# Recognition of a hotdog fold thioesterase by a helical minibinder

The target is a hotdog fold thioesterase from the Terrabacteria group, and the sequence used may be one domain of the protein. The site combines its N-terminal segment and adjoining helix, a short stretch of strand, and the end of another helix with the loop that follows.

Target sequence: MDKPLPDDLASELVYENTIHESLGIRAIEVTADRVVLEMDVTPTVHQPMGLLHGGASAVIAESAASMGSFMNCVPGVEFAVGVDLNITHLRGKRSGMVTATARPIRKGRTVHVWNIDIVGEDGKQVAVARCTLAVRKTAEPAS

Starting binder, 88 residues: SEVMRKIKEAADKIIAILEKDIEEFKGDEDYAEKLKTIKLVLEMLPKLEPVQEIKMYMIWLVKNLAQAGYDEEADLIAELFREFKAAN

A model of the two together, with the target as the first chain:
């Protein structure tokens, strides 16, 4: 089992002044094979009927996959960009919190594919997603 | 900055350890390649300027050094991360 990052370093994976801060997304675990993110369900992330906005679920799903792909890329040599997100919303949620868990389906040389399960604090499914990222090379000086 | 100087010194120290181990474990191609990858990232780290990029590289290094069995070296980078964060 991968050794987790120290708690204070794990908390730094959520960037200030980004959508992560705006939606209150917190990183719980980030490894090459598993990413766990959390988000409270408050009015900030509601849609007009008072349920968790499907788009907020989409954000936390894509963020989990993107963080996982970062841990599988060599910084400065390659990076991953999202090219497809498929999400199926299975249950409404008015309050509490959701946890998004990303696990790799494929970690290829040019393509990463992640499965993301979003569950409530009661363990019931809220959404399931699949995120495909393209792995691209950065521009680099001649070596 | 003084923290960046410490980061370079730590990177050079860890690179030296990895170079010995890459040669020692060359018969394990997957492991040796993993160490070469970590070495490459350590070589890039002291040359970075954007604060957020430096943070992300150090987090990557902490995790990958620990995964490869270099717990002391991962702890060194984690302490430098904390100093870097406090200074920036």

All structures here are computed, and the effect of each change is inferred from a prediction of the interface rather than measured.

Binder helix 3 supplies most of the starting contacts: I59 lies against target L5 and L13, W60 against F70 and P75, and K63 against T31 and M71. Helix 2 meets the target loop at V74 and G76, while helix 4 forms salt bridges with target D8 and E12. Each design is made from the best one so far, called the reference, and compared with it.

## Helix 3 and its neighbors

V51P is predicted to be tolerated. Neither valine nor proline makes a lasting target contact from this position early in helix 3, and the starting design remains the reference.

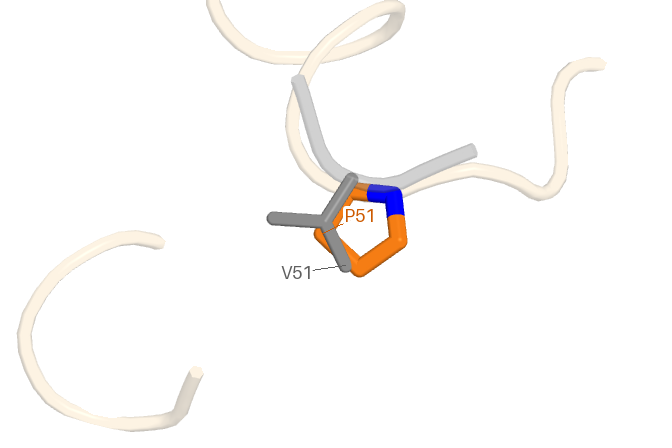
V51P is shown with no target residue near enough to draw; in the close-ups, old side chains are gray, new ones orange and target residues blue. Each close-up shows one of several predicted models, with close polar atoms joined by dashes; some don't hold up in repeat predictions, and the text doesn't count them.

Y57S+W60A+F81R is strongly disfavored by the calculation. In the reference, binder Y57 and W60 both rest on target P75 and hydrogen-bond to the backbone of G76 and C73, respectively, while binder F81 covers target L9 and E12. The variant cannot be placed reliably on the target. Removing these aromatic rings probably strips away too much packing, though their separate roles are unresolved.

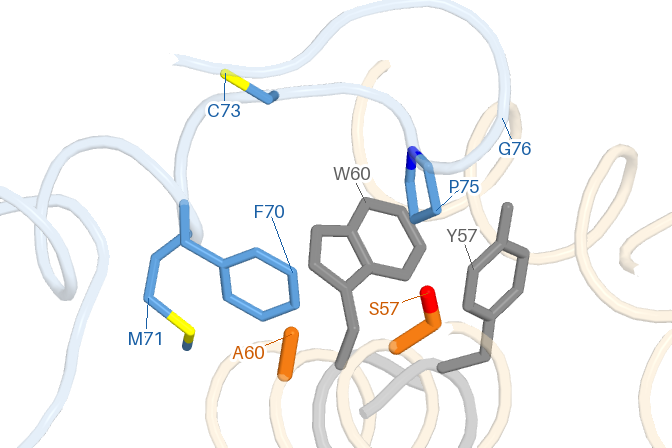
W60A and Y57S are shown with target F70, M71, C73, P75 and G76.

With K63Y, predicted affinity increases greatly. The lysine touches target T31 and M71 and hydrogen-bonds to the K3 backbone. Tyrosine keeps T31 and M71, adds L5 and A32, and bonds to the A32 backbone instead. This largely nonpolar patch plausibly suits a neutral side chain with a polar tip better than a charged one. The design becomes the reference.

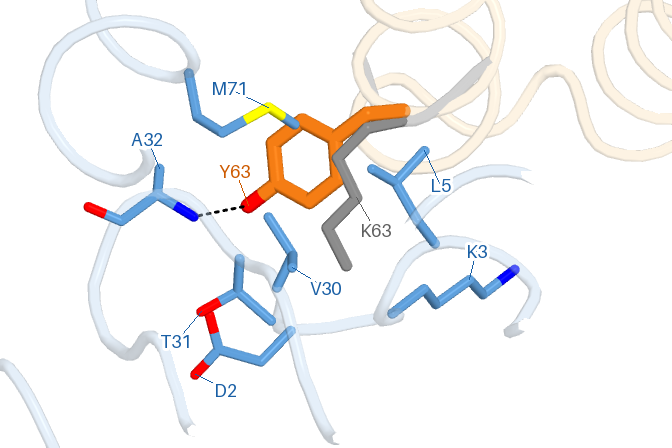
K63Y is shown among target K3, L5, T31, A32 and M71.

Y57F+Y63Q leaves predicted affinity about the same and is not adopted. Binder F57 still lies on target P75 but lacks the hydroxyl that bonds to G76. Binder Q63 retains target L5, T31 and M71 while losing A32. Elsewhere, binder W60 gains target M71, and binder D71 loses its salt bridge to target K3. Neither tyrosine's hydrogen bond appears essential, although one change could be offsetting the other.

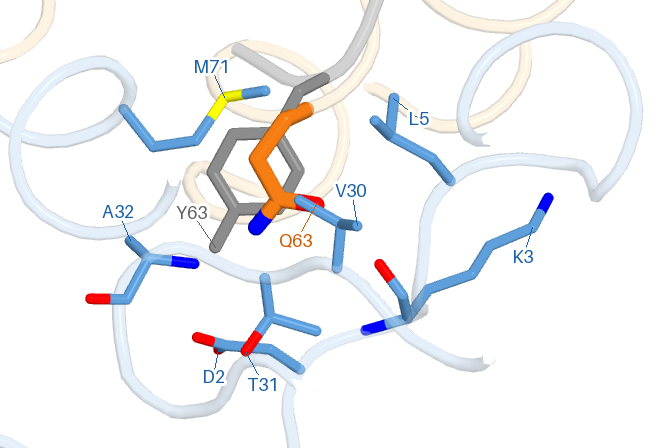
Y63Q is shown with target L5, T31, A32 and M71.

L40Q+Y63P is predicted to be very damaging. Position 40, in helix 2, only grazes target V77 before and after. Proline at 63 keeps target L5 and M71 but gives up T31 and A32, and neighboring binder V62 loses L5. Proline has no backbone NH and may distort helix 3, though the polar glutamine could also contribute.

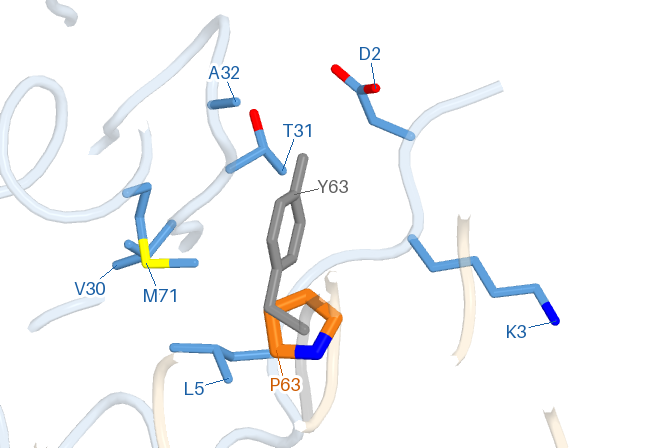
Y63P appears beside target L5, T31, A32 and M71.

Predicted affinity decreases sharply with W60G+A78M+R82Y. Glycine forfeits the tryptophan's contacts with target F70, V74 and P75 and its bond to the C73 backbone. On helix 4, M78 reaches target P6 and L9, while Y82 trades the salt bridge to target D8 for packing against D8 and L9. Losing the indole is a likely cause, particularly as glycine also tends to destabilize helices, but it is not isolated here.

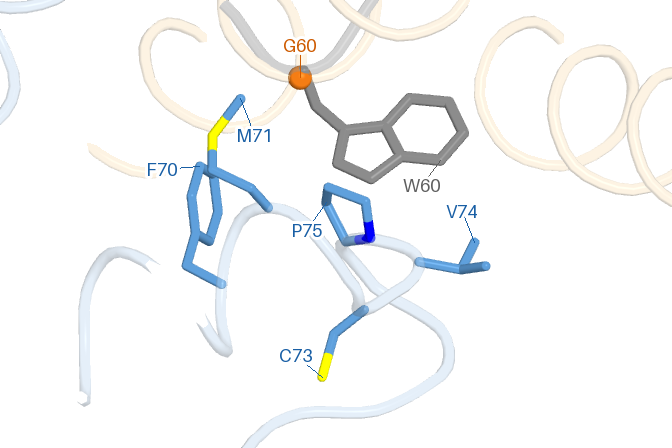
W60G is shown with target F70, M71, C73, V74 and P75.

A66W is neutral in the calculation and is not kept. Alanine, late in helix 3, only brushes target K3, whereas tryptophan lies against K3 and P6. Meanwhile, binder V62 loses target L5 and binder D71 loses its salt bridge to K3, so the added bulk may simply exchange one set of contacts for another.

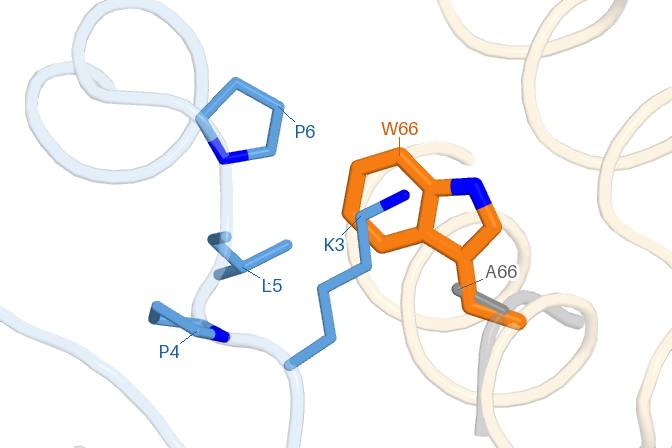
A66W appears alongside target K3, P4, L5 and P6.

Y57W+I59D+A78Y is expected to hurt severely. The prediction finds no dependable arrangement of the complex, so the new contacts are unknown. In the reference, binder I59 sits against target L5, L9 and L13, and burying a carboxylate among these leucines would be costly. That is a plausible cause, although the larger rings at 57, beside target P75, and 78, near target L9, may also interfere.

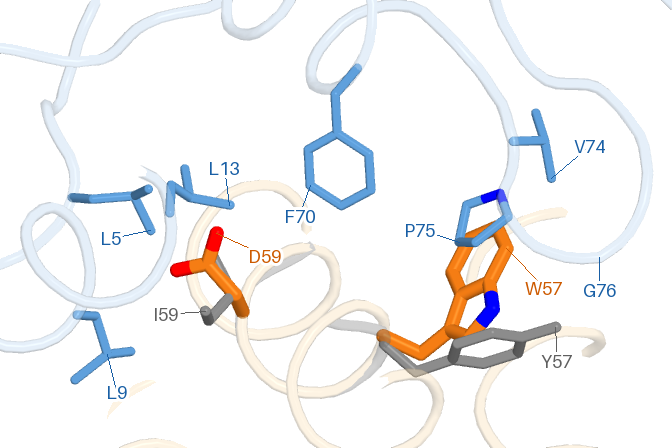
I59D and Y57W are laid onto the earlier design's pose, with target L5, L9, L13, F70, P75 and G76.

## Around the target's M71 and P75

E24K+K34R+Y57H is predicted to be advantageous, and all three changes enter the reference. Binder positions 24 and 34, in helices 1 and 2, have no persistent target contact in either form. Histidine at 57 stays on target P75 without the tyrosine's bond to G76, and binder V62 loses target L5. The contacts do not explain the gain, and no single change can be credited.

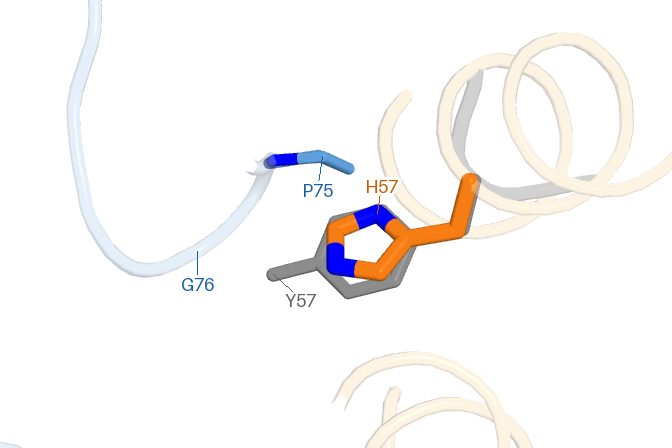
Y57H is shown with target P75 and G76.

The calculation favors V51P+N64H, which becomes the reference. Binder N64 scarcely reaches target M71, whereas histidine hydrogen-bonds to its backbone. Position 51 still makes no stable contact. Since V51P alone is neutral in the starting design, H64 is the likelier source of the gain, perhaps by satisfying a backbone group exposed at the end of the target helix.

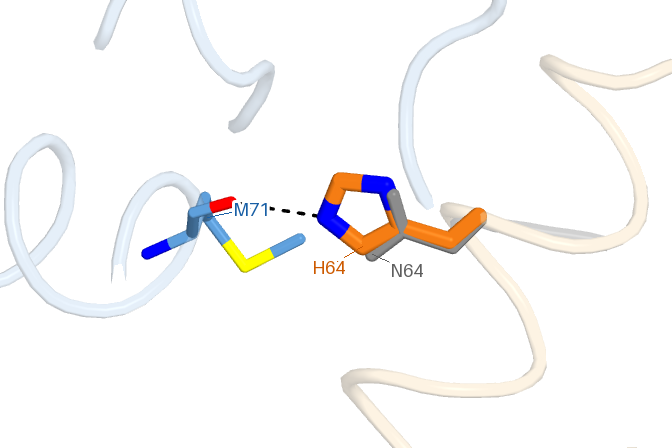
N64H is shown next to target M71.

M44L has little effect on predicted affinity and is not retained. Both side chains lie against target G76 from helix 2, and binder W60 picks up a contact with target M71. Either nonpolar residue seems adequate for this part of the loop.

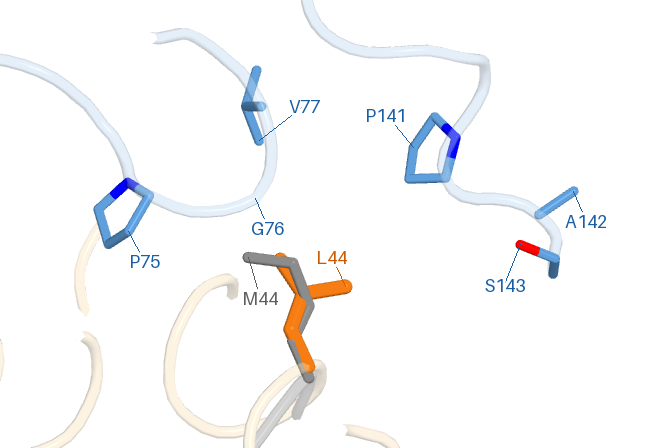
M44L appears with target P75, G76, V77 and P141 to S143.

W60I+Y63V brings a large decrease in predicted affinity. Binder I60 touches target F70, M71 and P75 but cannot supply the indole's hydrogen bond to C73. Binder V63 keeps much of the tyrosine's packing, yet loses target K3 and the bonds that Y63 makes in this reference to target D2 and A32. Binder M44, V62 and A66 also lose contacts. Nonpolar contact alone appears insufficient, and two β-branched residues may also weaken helix 3.

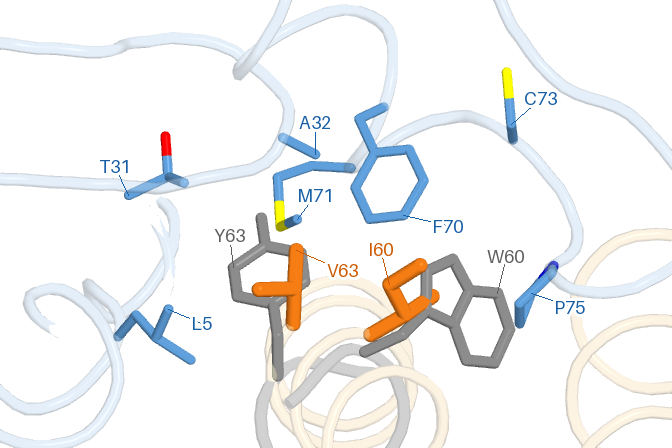
Y63V and W60I are shown with target L5, T31, A32, F70, M71, C73 and P75.

## Helix 2 at the rim

K47E is predicted to be tolerated, leaving the reference as it is. Neither residue holds a target contact, which probably explains why reversing the charge matters little. The bond from binder Q67 to the target M1 backbone disappears without evident cost.

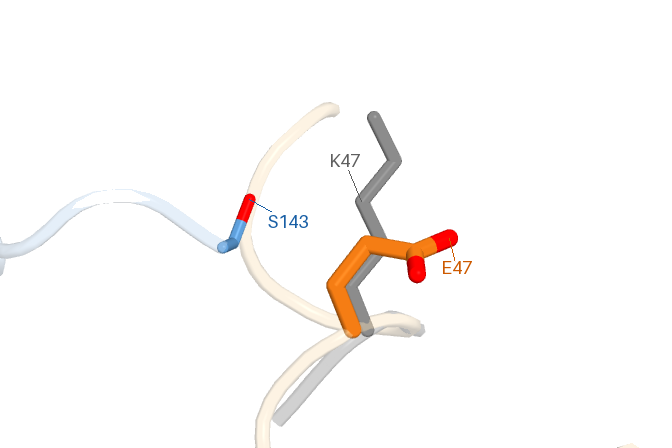
K47E is shown with target S143.

T37K makes no appreciable difference to the calculation and is not carried forward. Lysine rests against target V74 as threonine does, presumably using the hydrocarbon part of its side chain.

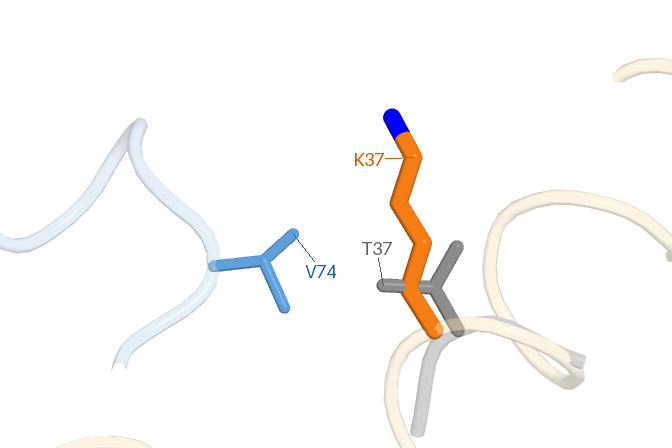
T37K appears beside target V74.

## The target loop and the contacts of helix 4

W60F+A66T+R82W is predicted to be highly damaging. Binder F60 meets target V74 and P75, losing F70 and the bond to C73. Binder T66 touches target K3 but lacks the backbone hydrogen bond made by alanine. Binder W82 spreads across target D8, L9 and E12 at the expense of the D8 salt bridge. Each change removes a polar interaction, and any of them could contribute.

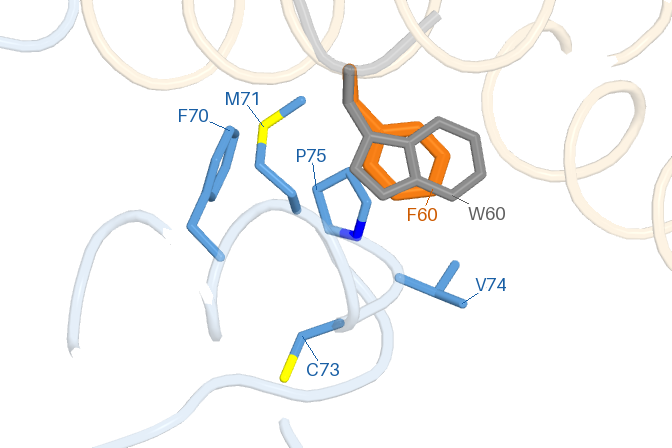
W60F is shown with target F70, M71, C73, V74 and P75.

With D71E, predicted affinity holds steady, and the reference is unchanged. The longer acid on helix 4 preserves the salt bridge to target K3 and adds packing against it, while binder A66 loses its backbone bond to that lysine. Either acid appears to serve.

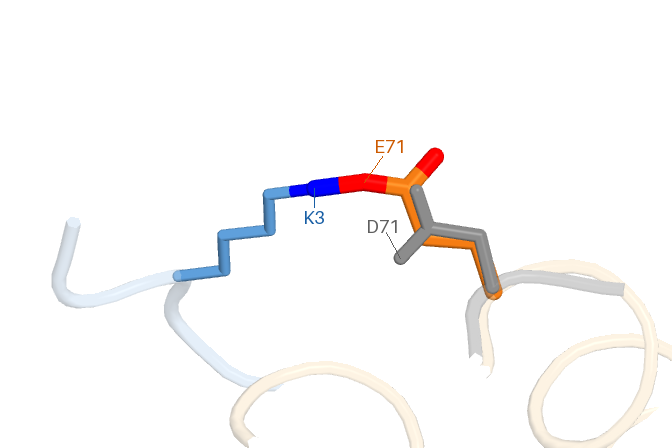
Binder change D71E is shown with target K3.

W60F alone is disfavored by the calculation. The smaller ring again contacts target V74 and P75, without F70 or the C73 hydrogen bond, and binder M44 and Q67 lose contacts with target G76 and M1, respectively. This isolates a preference for tryptophan, probably because the indole both spans F70 and P75 and offers an NH. The penalty is milder than for W60F+A66T+R82W, suggesting that one or both companion changes add harm there.

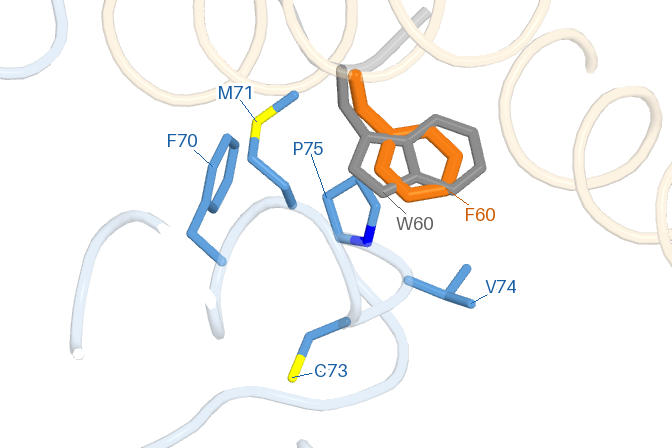
W60F appears against target F70, M71 and C73 to P75.

V41I+R82K is expected to hurt considerably. On helix 2, isoleucine keeps the valine's contact with target P75 and adds V74. On helix 4, lysine preserves the salt bridge to target D8. These contacts do not account for so large a loss, and neither change is tested alone.

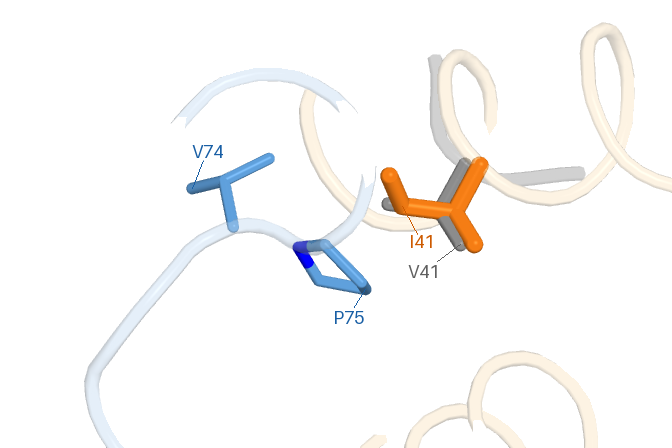
V41I is shown with target V74 and P75.

## The interface as a whole

The best design overall carries E24K+K34R+V51P+Y57H+K63Y+N64H. The calculation favors it strongly over the start and predicts its interface with confidence.

Final binder: SEVMRKIKEAADKIIAILEKDIEKFKGDEDYAERLKTIKLVLEMLPKLEPPQEIKMHMIWLVYHLAQAGYDEEADLIAELFREFKAAN

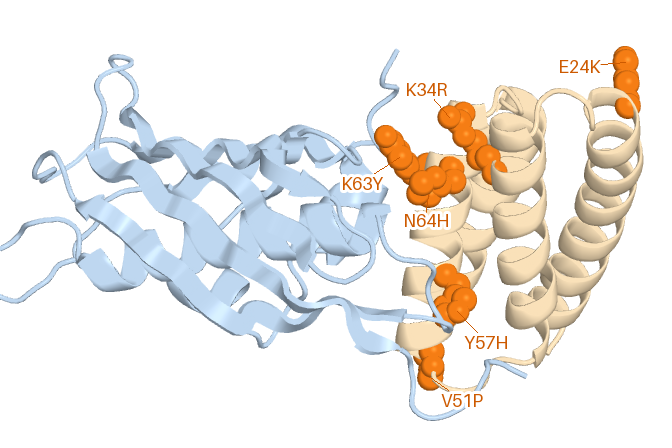
The final complex is shown with the target pale blue, the binder pale orange and side chains that differ from the start as orange spheres.

The predictions favor an interface carried by binder helix 3. The clearest preferences are tryptophan at 60, spanning target F70 and P75 while bonding to C73, and tyrosine over lysine at 63, against target L5, T31, A32 and M71. Glutamine at 63 is also tolerated alongside F57. Nonpolar I59 and V62 cover the target's leucines, and histidine at 64 probably helps through the target M71 backbone. At 57, tyrosine, phenylalanine or histidine can provide a ring against target P75.

On the flanks, the favored designs keep V41 against the target loop, F81 against target L9 and E12, and complementary charges, with R82 facing target D8, K55 and K85 facing E12, and D71 facing K3. Binder positions 37, 44, 47, 51, 66 and 71 accept the single changes tried without predicted gain.

The predictions argue against shrinking W60. Less directly, because the evidence comes from combined changes, they also discourage a charge at 59 or 81, proline or valine at 63, and replacing R82, even with lysine when paired with V41I.